Mutating a minibinder against a GrpB family protein

The starting design is a 71-residue minibinder that lays two helices across a helical face of its target, a GrpB family protein. All structures and binding outcomes described here are computed predictions, not measurements.

Target sequence: MTREVRVVPYDNNWPNLFQQEVTRISNVLWREIVSVHHIGSTSIPGMSAKPIIDILLEVKDISEIDNYNNEMIALGYEPRGELGIPGRRYFSREELKDVRTHHVHTYQTDNIELERHLAFRDYMITHPDDVQVYSELKMVLARRFQWYIDGYISGKHLYMERMEKVAIEWYRSRDSYVNS

Starting design: QSLLDLLRKWLASNPGGDEEENQQIFDTVESIDNGTFDPSKFSDYVFYDDDDDDDVSSSSSSGKKVYPSIY

The two are predicted to dock like this:
């Protein structure tokens, strides 16, 4: 099935949509949740993005999350398992057929993937020039590859690989003073 | 201002890669900006941050992703 690659300017309502969904998810998973974060491009003021709310859940015991699949389905989510990242539980939600609205990324405390998501967000929030580069790149790619998702993904590849490295190194250098 | 001007400044201020890596990133983005980018050159690519997660799930059958457990 072919979906349109749609990138829109930052929407000031995205934080509100995140909070509304956190309430719904927390009512189901409260026993397991350690922390909840808005992540990804919609968590970064000024970032153009696909209008999909990415939610990061830190939980006590990732193996227990599978016991909640039916409750997550009742909220409208599709449980996707690890979806390529060992130790993740991934859930996706669509409001209409093929209109993705939310992603839930669930990891156990101390999973390194928690750092990757938070580093990207926090780095971009504090580096508006990088936000501008990434936003422009995504908009150009979405126009070029409106109906060719692999072209969009491929065009982001090298920039994102470098950006993740930059963000993680930055994040660790900030936090190192807390441990010393 | 222009995407390429922004990228050039960014590469100069973020020395996380060597000159060859910087040139490869710049050339790729330049080709995207001028409309000559060829996605088939990137038939292999790594797993990325999930602001585009639906792309990851849609490419699991045909896309070439490098996951930590690719076996």
């Amino acid at each position: 099935m072919t979906r349109e690659v749609r990138v829109v300017p930052y929407d000031n309502n995205w934080p509100n949509l995140f909070q509304q969904e956190v309430t719904r998810i927390s009512n189901v998973l409260w026993r397991e949740i350690v922390s909840v974060h808005h992540i990804g491009s919609t968590s970064i003021p000024g970032m153009s993005a696909k209008p999909i709310i990415d939610i990061l859940l830190e939980v006590k015991d990732i193996s227990e999350i599978d016991n909640y699949n039916n409750e997550m389905i009742a909220l409208g989510y599709e449980p996707r398992g690890e979806l390529g990242i060992p130790g993740r539980r991934y859930f996706s939600r669509e409001e209409l057929k093929d209109v993705r609205t939310h992603h839930v990324h669930t990891y156990q405390t101390d999973n390194i993937e928690l750092e990757r998501h938070l580093a990207f967000r926090d780095y971009m929030i504090t580096h508006p020039d990088d936000v501008q580069v990434y936003s422009e790149l995504k908009m150009v790619l979405a126009r070029r590859f409106q109906w060719y998702i692999d072209g969009y993904i491929s065009g982001k590849h090298l920039y994102m690989e470098r950006m993740e490295k930059v963000a993680i190194e930055w994040y660790r250098s900030r936090d190192s003073y807390v441990n010393s | 201002q222009s995407l390429l001007d922004l990228l050039r400044k960014w590469l100069a201020s973020n020395p996380g890669g060597d000159e060859e890596e910087n040139q490869q990133i710049f050339d790729t983005v330049e080709s995207i900006d001028n409309g000559t980018f060829d996605p088939s050159k990137f038939s292999d690519y790594v797993f990325y941050d999930d602001d585009d997660d639906d792309d990851v799930s849609s490419s699991s059958s045909s896309g070439k992703k490098v996951y930590p457990s690719i076996y």

From the binder's first helix, Trp10 lies against target Tyr159, Arg162 and Met163 and hydrogen bonds to target Asp130. From the second, Ile25 meets target Arg162, Val29 meets target Leu137, and Ile32 meets target Leu137, Leu141 and Gly155. The next binder loop adds Phe37, Pro39 and Phe42 to the interface. A short strand then leads into an acidic loop, whose Asp51 and Asp52 pair with target lysines. Each step mutates the best design so far, initially this one, and only an improvement is carried forward.

Step 1 changes the binder by Gln24→His + Asp33→Glu + Tyr48→Phe, and the predicted outcome for binding is no change. His24 rests on target Leu158 as the glutamine did, while Glu33 and Phe48 only graze the target. The binder shifts, but these peripheral swaps seem to offer little.

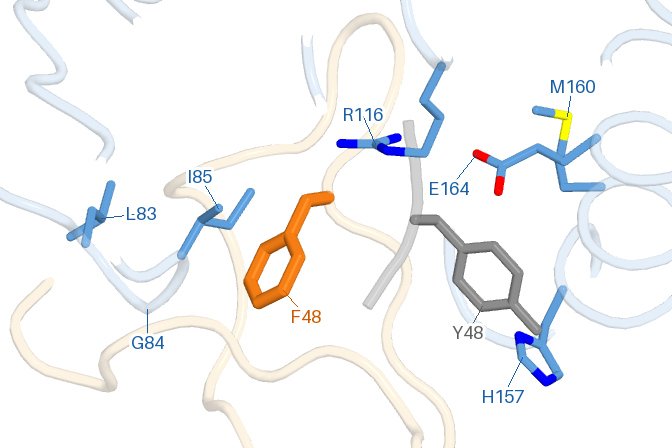
Tyr48→Phe, with the old side chain in gray, the new one in orange and target residues, including Leu83, Ile85 and His157, in blue. Throughout, dashed lines are the polar contacts of just the one model drawn; some don't hold up in repeat predictions, and the text doesn't count them.

In step 2, assuming the binder acquires Gly16→Ser + Phe37→Gly + Ser57→Asp, the complex is expected to be as stable as before. Removing the Phe37 ring gives up its packing on target Phe145, Ser154 and Gly155. However, the Gly37 backbone hydrogen bonds to target Arg144, and binder Phe42 moves onto target Phe145 and Gly155, which may cover the loss.

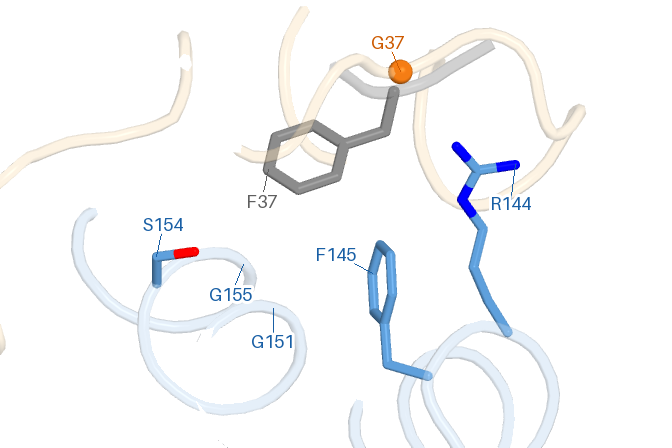
Phe37→Gly beside target Arg144, Phe145, Ser154 and Gly155.

Modelling step 3, Phe42→Asn + Asp51→Val + Asp55→Met, suggests unchanged binding. The binder repositions, Asn42 loses the ring's contacts with target His157 and Leu158, and Val51 cannot keep the salt bridges to target Lys138 and Lys156. Met55 finds no lasting partner. The contacts do not explain why these losses cost so little.

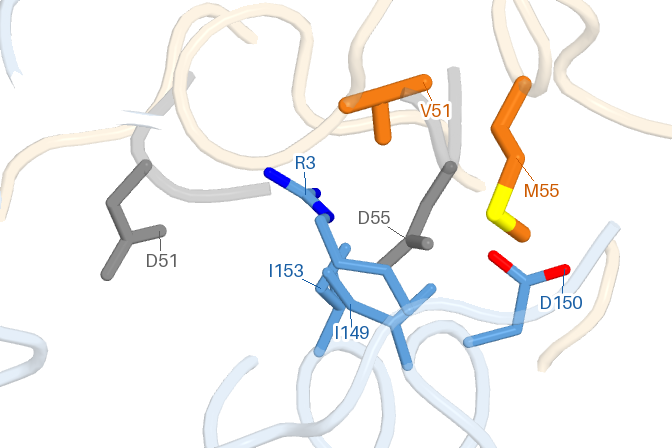
Asp51→Val + Asp55→Met with target Arg3, Ile149, Asp150 and Ile153, the old binder overlaid on the new pose.

Step 4, Leu6→Lys + Tyr71→Pro, gives a binder predicted to be on par with the best design so far. Lys6 keeps the leucine's contact with target Gln132 and adds a salt bridge to target Glu136, while position 71 stays unengaged. Exposed ion pairs often gain little, because water already solvates both charges well.

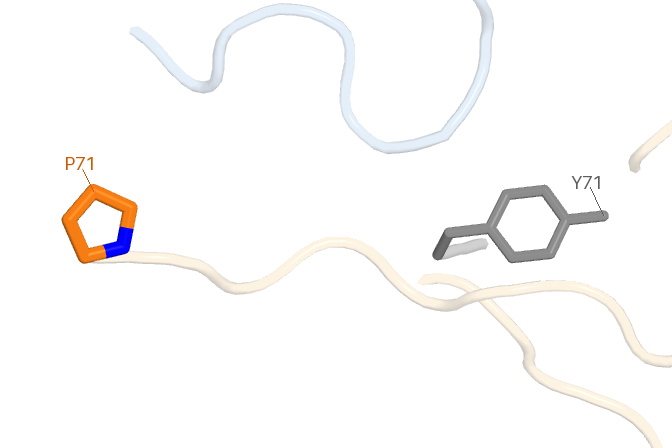
Tyr71→Pro, the old binder overlaid on the new pose, with no target residue near enough to draw.

After Ile32→Gln + Ser57→Ala in step 5, predicted binding is greatly reduced. The variant cannot be placed reliably on the target, so only the old contacts guide us. Ile32 sat against target Leu137, Leu141 and Gly155, whereas Ser57 merely brushed target Leu83. A polar amide on that nonpolar patch is the likelier cause, though the two mutations are not separated.

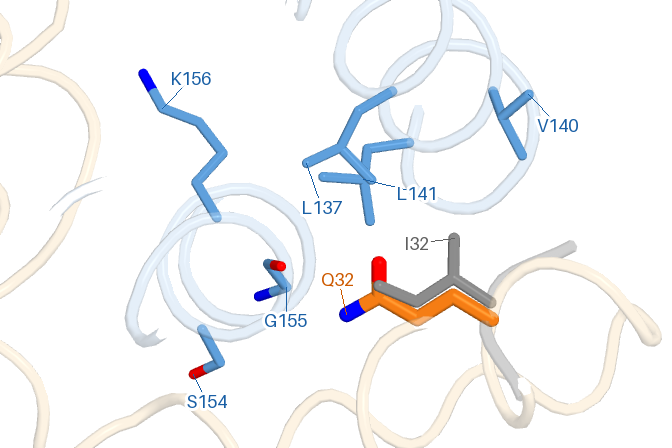
Ile32→Gln with target Leu137, Val140, Leu141 and Gly155, the variant overlaid on the earlier design's pose.

Step 6 brings Lys9→Arg + Ser57→Asp + Pro68→Arg, and the computed outcome is no change in binding. Arg9 does not retain the lysine's salt bridge to target Asp129, while Arg68 comes to lie against target Ile85 in a shifted pose. The loss and gain may offset each other, or both may be minor.

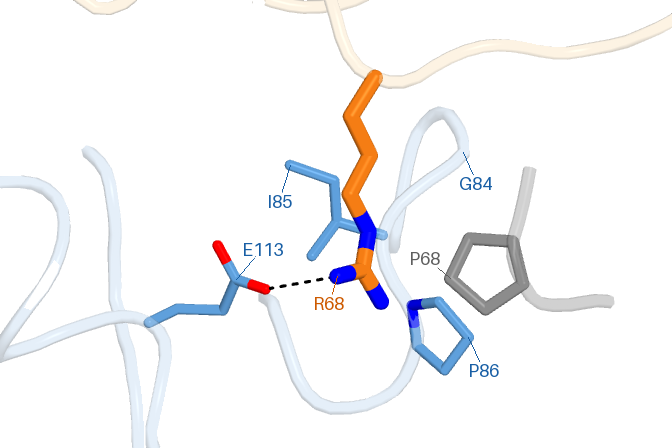
Pro68→Arg near target Gly84, Ile85, Pro86 and Glu113, the old binder overlaid on the new pose.

If the binder takes on Tyr48→Ile + Ser57→Asp in step 7, the complex is predicted to be about equally stable. Ile48, like the tyrosine, has no consistent partner. Asp57 this time forms a salt bridge with target Arg80. It made none in steps 2 or 6, which suggests a loosely positioned loop.

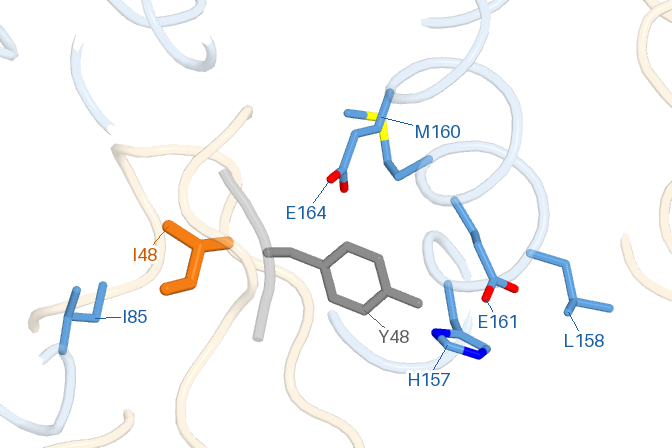
Tyr48→Ile with target Ile85, His157, Met160 and Glu164.

Modelling Val29→Ser + Tyr48→Gln + Asp55→Met in step 8 suggests poorer binding. Ser29 loses the valine's contact with target Leu137. In the altered pose, Gln48 hydrogen bonds to the backbone of target Leu83 and Met55 reaches target His117. A plausible reading is that these gains cannot repay the loss of nonpolar packing under the second helix.

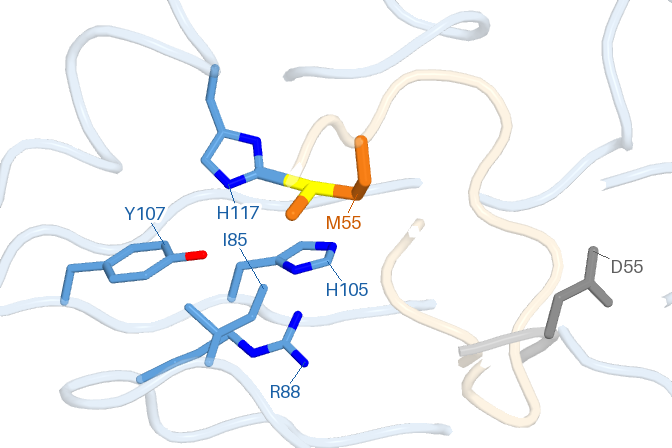
Asp55→Met among target Ile85, Arg88, His105 and His117, the old binder overlaid on the new pose.

Step 9, Ile32→Leu + Tyr48→Val + Asp51→Asn, is predicted to give a poorer binder than the best design so far. Leu32 holds target Leu141 but not Leu137 or Gly155, and binder Val29 also leaves target Leu137. Val48 gains target Ile85, while Asn51 loses the aspartate's salt bridges. Those bridges vanished without penalty in step 3, so suspicion falls on position 32. Leucine is about as hydrophobic as isoleucine, but branches farther from the backbone and may fit differently.

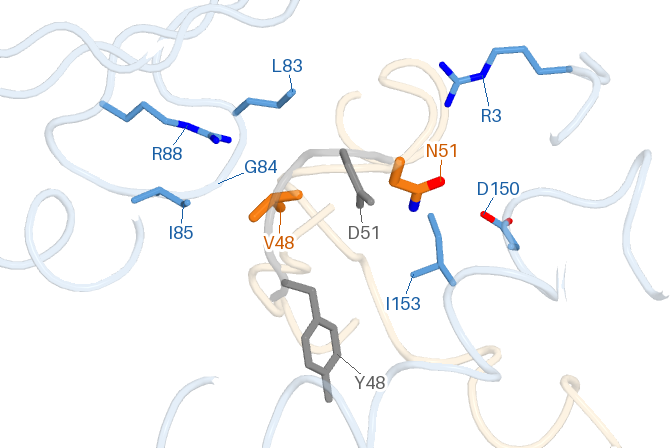
Asp51→Asn + Tyr48→Val with target Ile85, Asp150 and Ile153, the old binder overlaid on the new pose.

After step 10, Ile25→Gln + Val46→Asn + Asp53→Ser, modelled binding is reduced. Gln25 trades packing on target Arg162 for contact with target Leu158, including a hydrogen bond to its backbone. The binder moves, and its Val29 again parts from target Leu137. Asn46 stays unengaged. Ser53 gains hydrogen bonds to target Tyr90, His103 and His105, apparently too little to offset the disturbed helix contacts.

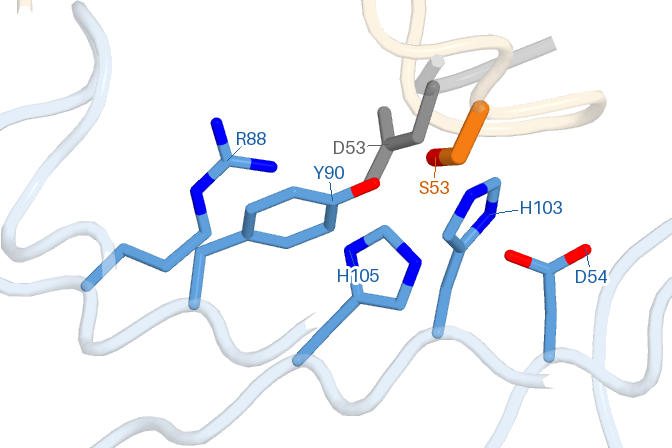
Asp53→Ser beside target Arg88, Tyr90, His103 and His105.

Step 11 introduces Leu6→Thr + Trp10→Asn + Gly35→Pro, and the predicted outcome is a large decline in binding. Asn10 hydrogen bonds to target Asp130 and Tyr159 and touches target Val133, but the indole's broad packing on target Tyr159, Arg162 and Met163 is gone. Thr6 loses target Gln132, Pro35 only skims target Arg144, and binder Ile32 and Phe37 slip off target Gly155. The missing tryptophan probably matters most, though proline could also constrain the loop.

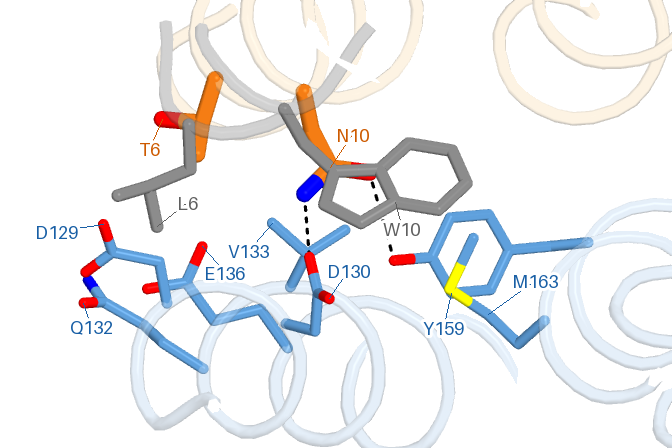
Trp10→Asn + Leu6→Thr with target Asp130, Gln132, Val133, Tyr159 and Met163.

With Phe37→Tyr + Phe42→Tyr + Tyr48→Asn in step 12, the complex is expected to be as stable as before. Tyr37 stays against target Phe145 and adds hydrogen bonds to target Ser154 and Gly155. Tyr42 keeps target Ser154 but loses His157 and Leu158, and Asn48 makes only glancing contact. The new hydrogen bonds may simply replace bonds to water.

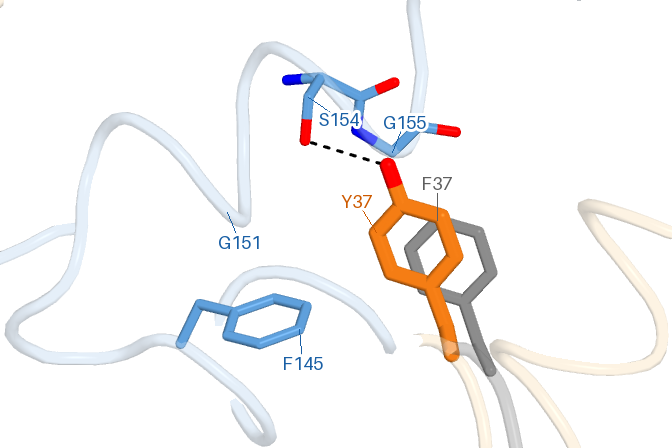
Phe37→Tyr beside target Phe145, Gly151, Ser154 and Gly155.

Modelling step 13, Asp50→Asn + Asp55→Tyr, points to unchanged binding. Position 50 goes from faint contact to nothing persistent. As the pose adjusts, Tyr55 settles on target Ile85 and binder Phe42 leaves target His157, which looks like an exchange of modest contacts.

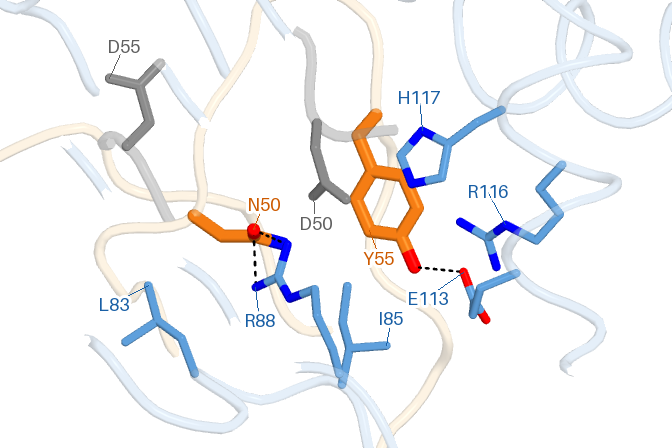
Asp50→Asn + Asp55→Tyr with target Ile85, Arg88, Arg116 and His117, the old binder overlaid on the new pose.

Step 14, Gln24→His + Tyr48→Arg, is predicted to leave the binder level with the best design so far. His24 again preserves the contact with target Leu158. Unlike the tyrosine, Arg48 reaches target Ile85 and pairs with target Glu113, but it also nears target Arg88 and Arg116. Attraction and repulsion may cancel.

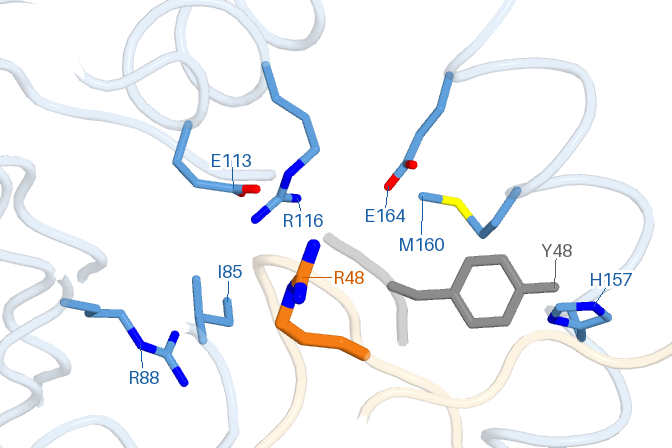
Tyr48→Arg among target Ile85, Arg88, Glu113 and Arg116.

After Asp49→Arg + Asp52→Asn + Asp55→Lys in step 15, computed binding is unchanged. Arg49 gains target Ile153, Lys55 has no regular partner, and Asn52 exchanges a salt bridge to target Lys50 for a hydrogen bond to target Arg3. Binder Asp51 takes over the pairing with that target lysine, so the acidic loop seems able to compensate by rearranging.

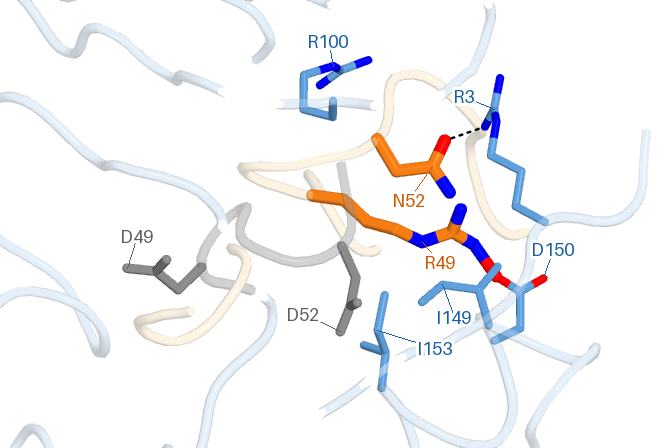
Asp52→Asn + Asp49→Arg with target Arg3, Arg100 and Ile153, the old binder overlaid on the new pose.

Step 16 applies Phe47→Glu + Tyr48→Thr, and the predicted outcome is no change in binding. Neither ring had a firm contact to lose. In the shifted pose, Glu47 just grazes target Ile153 and His157, and Thr48 target Arg88, consistent with a minor role for both positions in this design.

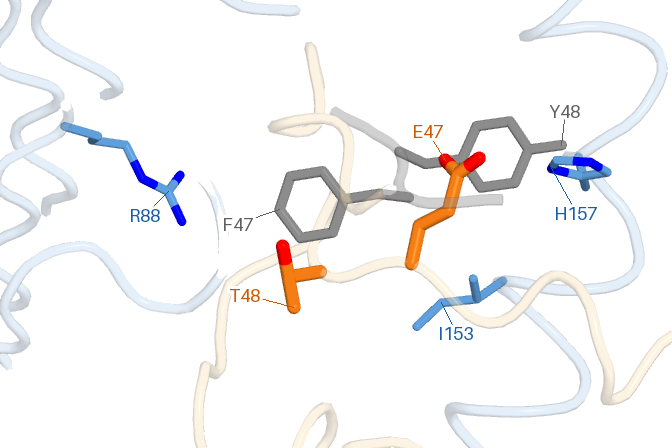
Phe47→Glu + Tyr48→Thr with target Arg88, Ile153 and His157, the old binder overlaid on the new pose.

In step 17, assuming the binder acquires Asn22→Ser + Ile32→Val, the complex is predicted to be more stable. Ser22 keeps the hydrogen bond to target Arg162. Val32 retains target Leu141 and meets Val140 in place of Leu137 and Gly155. Elsewhere, binder Leu7 and Ile25 close onto target Tyr159, and binder Asn14 onto target Val166. Valine keeps isoleucine's branching next to the backbone with one carbon fewer, which may let the helices seat more closely, although Ser22 could contribute too. Both mutations are carried forward in the new best design so far.

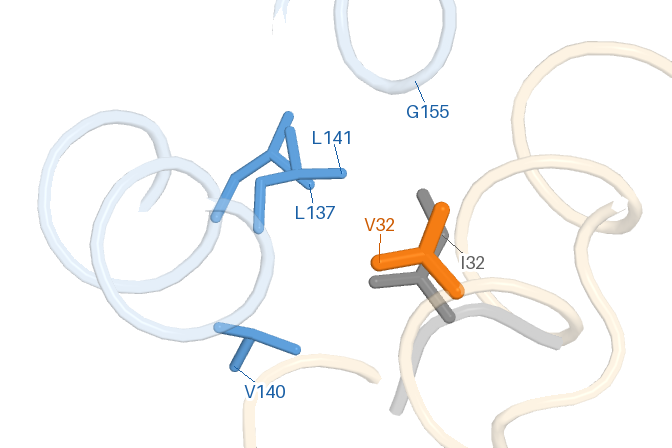
Ile32→Val beside target Leu137, Val140, Leu141 and Gly155.

Modelling Asp50→Met + Asp55→Lys + Tyr71→Pro on that design in step 18 suggests better binding. Asp50 hardly reached the target, but in the new pose Met50 lies against target Arg116, His117, Phe120 and Glu164, and its backbone hydrogen bonds to that glutamate. Lys55 swaps a salt bridge with target Arg3 for packing on target Ile149, and Pro71 remains unengaged. A flexible nonpolar side chain finding a new patch is the likeliest explanation, since the other two mutations appeared in neutral steps, but no variant isolates it. All three are kept.

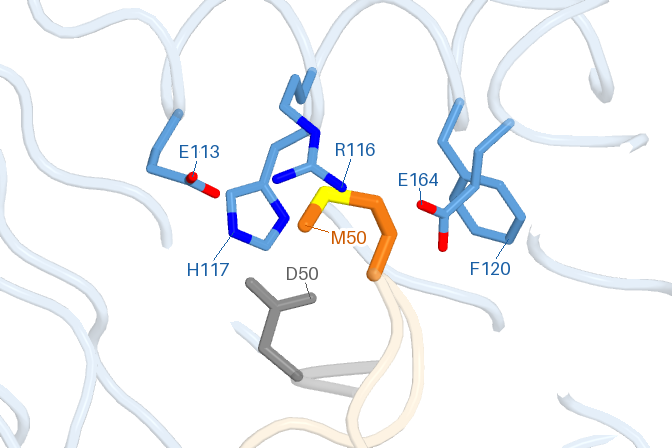
Asp50→Met among target Arg116, His117, Phe120 and Glu164, the old binder overlaid on the new pose.

The best design overall thus carries Asn22→Ser + Ile32→Val + Asp50→Met + Asp55→Lys + Tyr71→Pro. It is predicted to bind far better than the start, and its interface is modelled with confidence.

Final design: QSLLDLLRKWLASNPGGDEEESQQIFDTVESVDNGTFDPSKFSDYVFYDMDDDDKVSSSSSSGKKVYPSIP

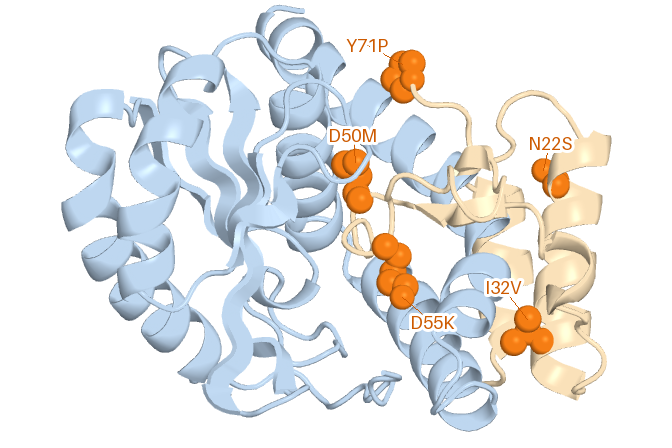
The whole final complex, with the target in pale blue, the binder in pale orange and the side chains that differ from the start as orange spheres.

Against this target, the predictions favor a closely fitting nonpolar face on the binder's two helices. That means a large aromatic at position 10, where tryptophan covers target Tyr159, Arg162 and Met163 while hydrogen bonding to target Asp130. It also means nonpolar side chains branched next to the backbone at positions 25, 29 and 32, facing target Tyr159, Leu137 and Leu141 respectively. The favored combination has valine at 32 and a small polar residue at 22 that bonds to target Arg162.

Beyond the helices, the predictions favor methionine at binder position 50 near target His117 and Phe120, with the following aspartates facing target lysines and arginines. Binder positions 37, 42 and 48 appear more forgiving, and added salt bridges at the edges bring no clear gain. Because every step combines mutations, these assignments are inferences. What the predictions argue against is shrinking Trp10, placing polar side chains at 25, 29 or 32, and assuming that leucine can stand in for isoleucine or valine at 32.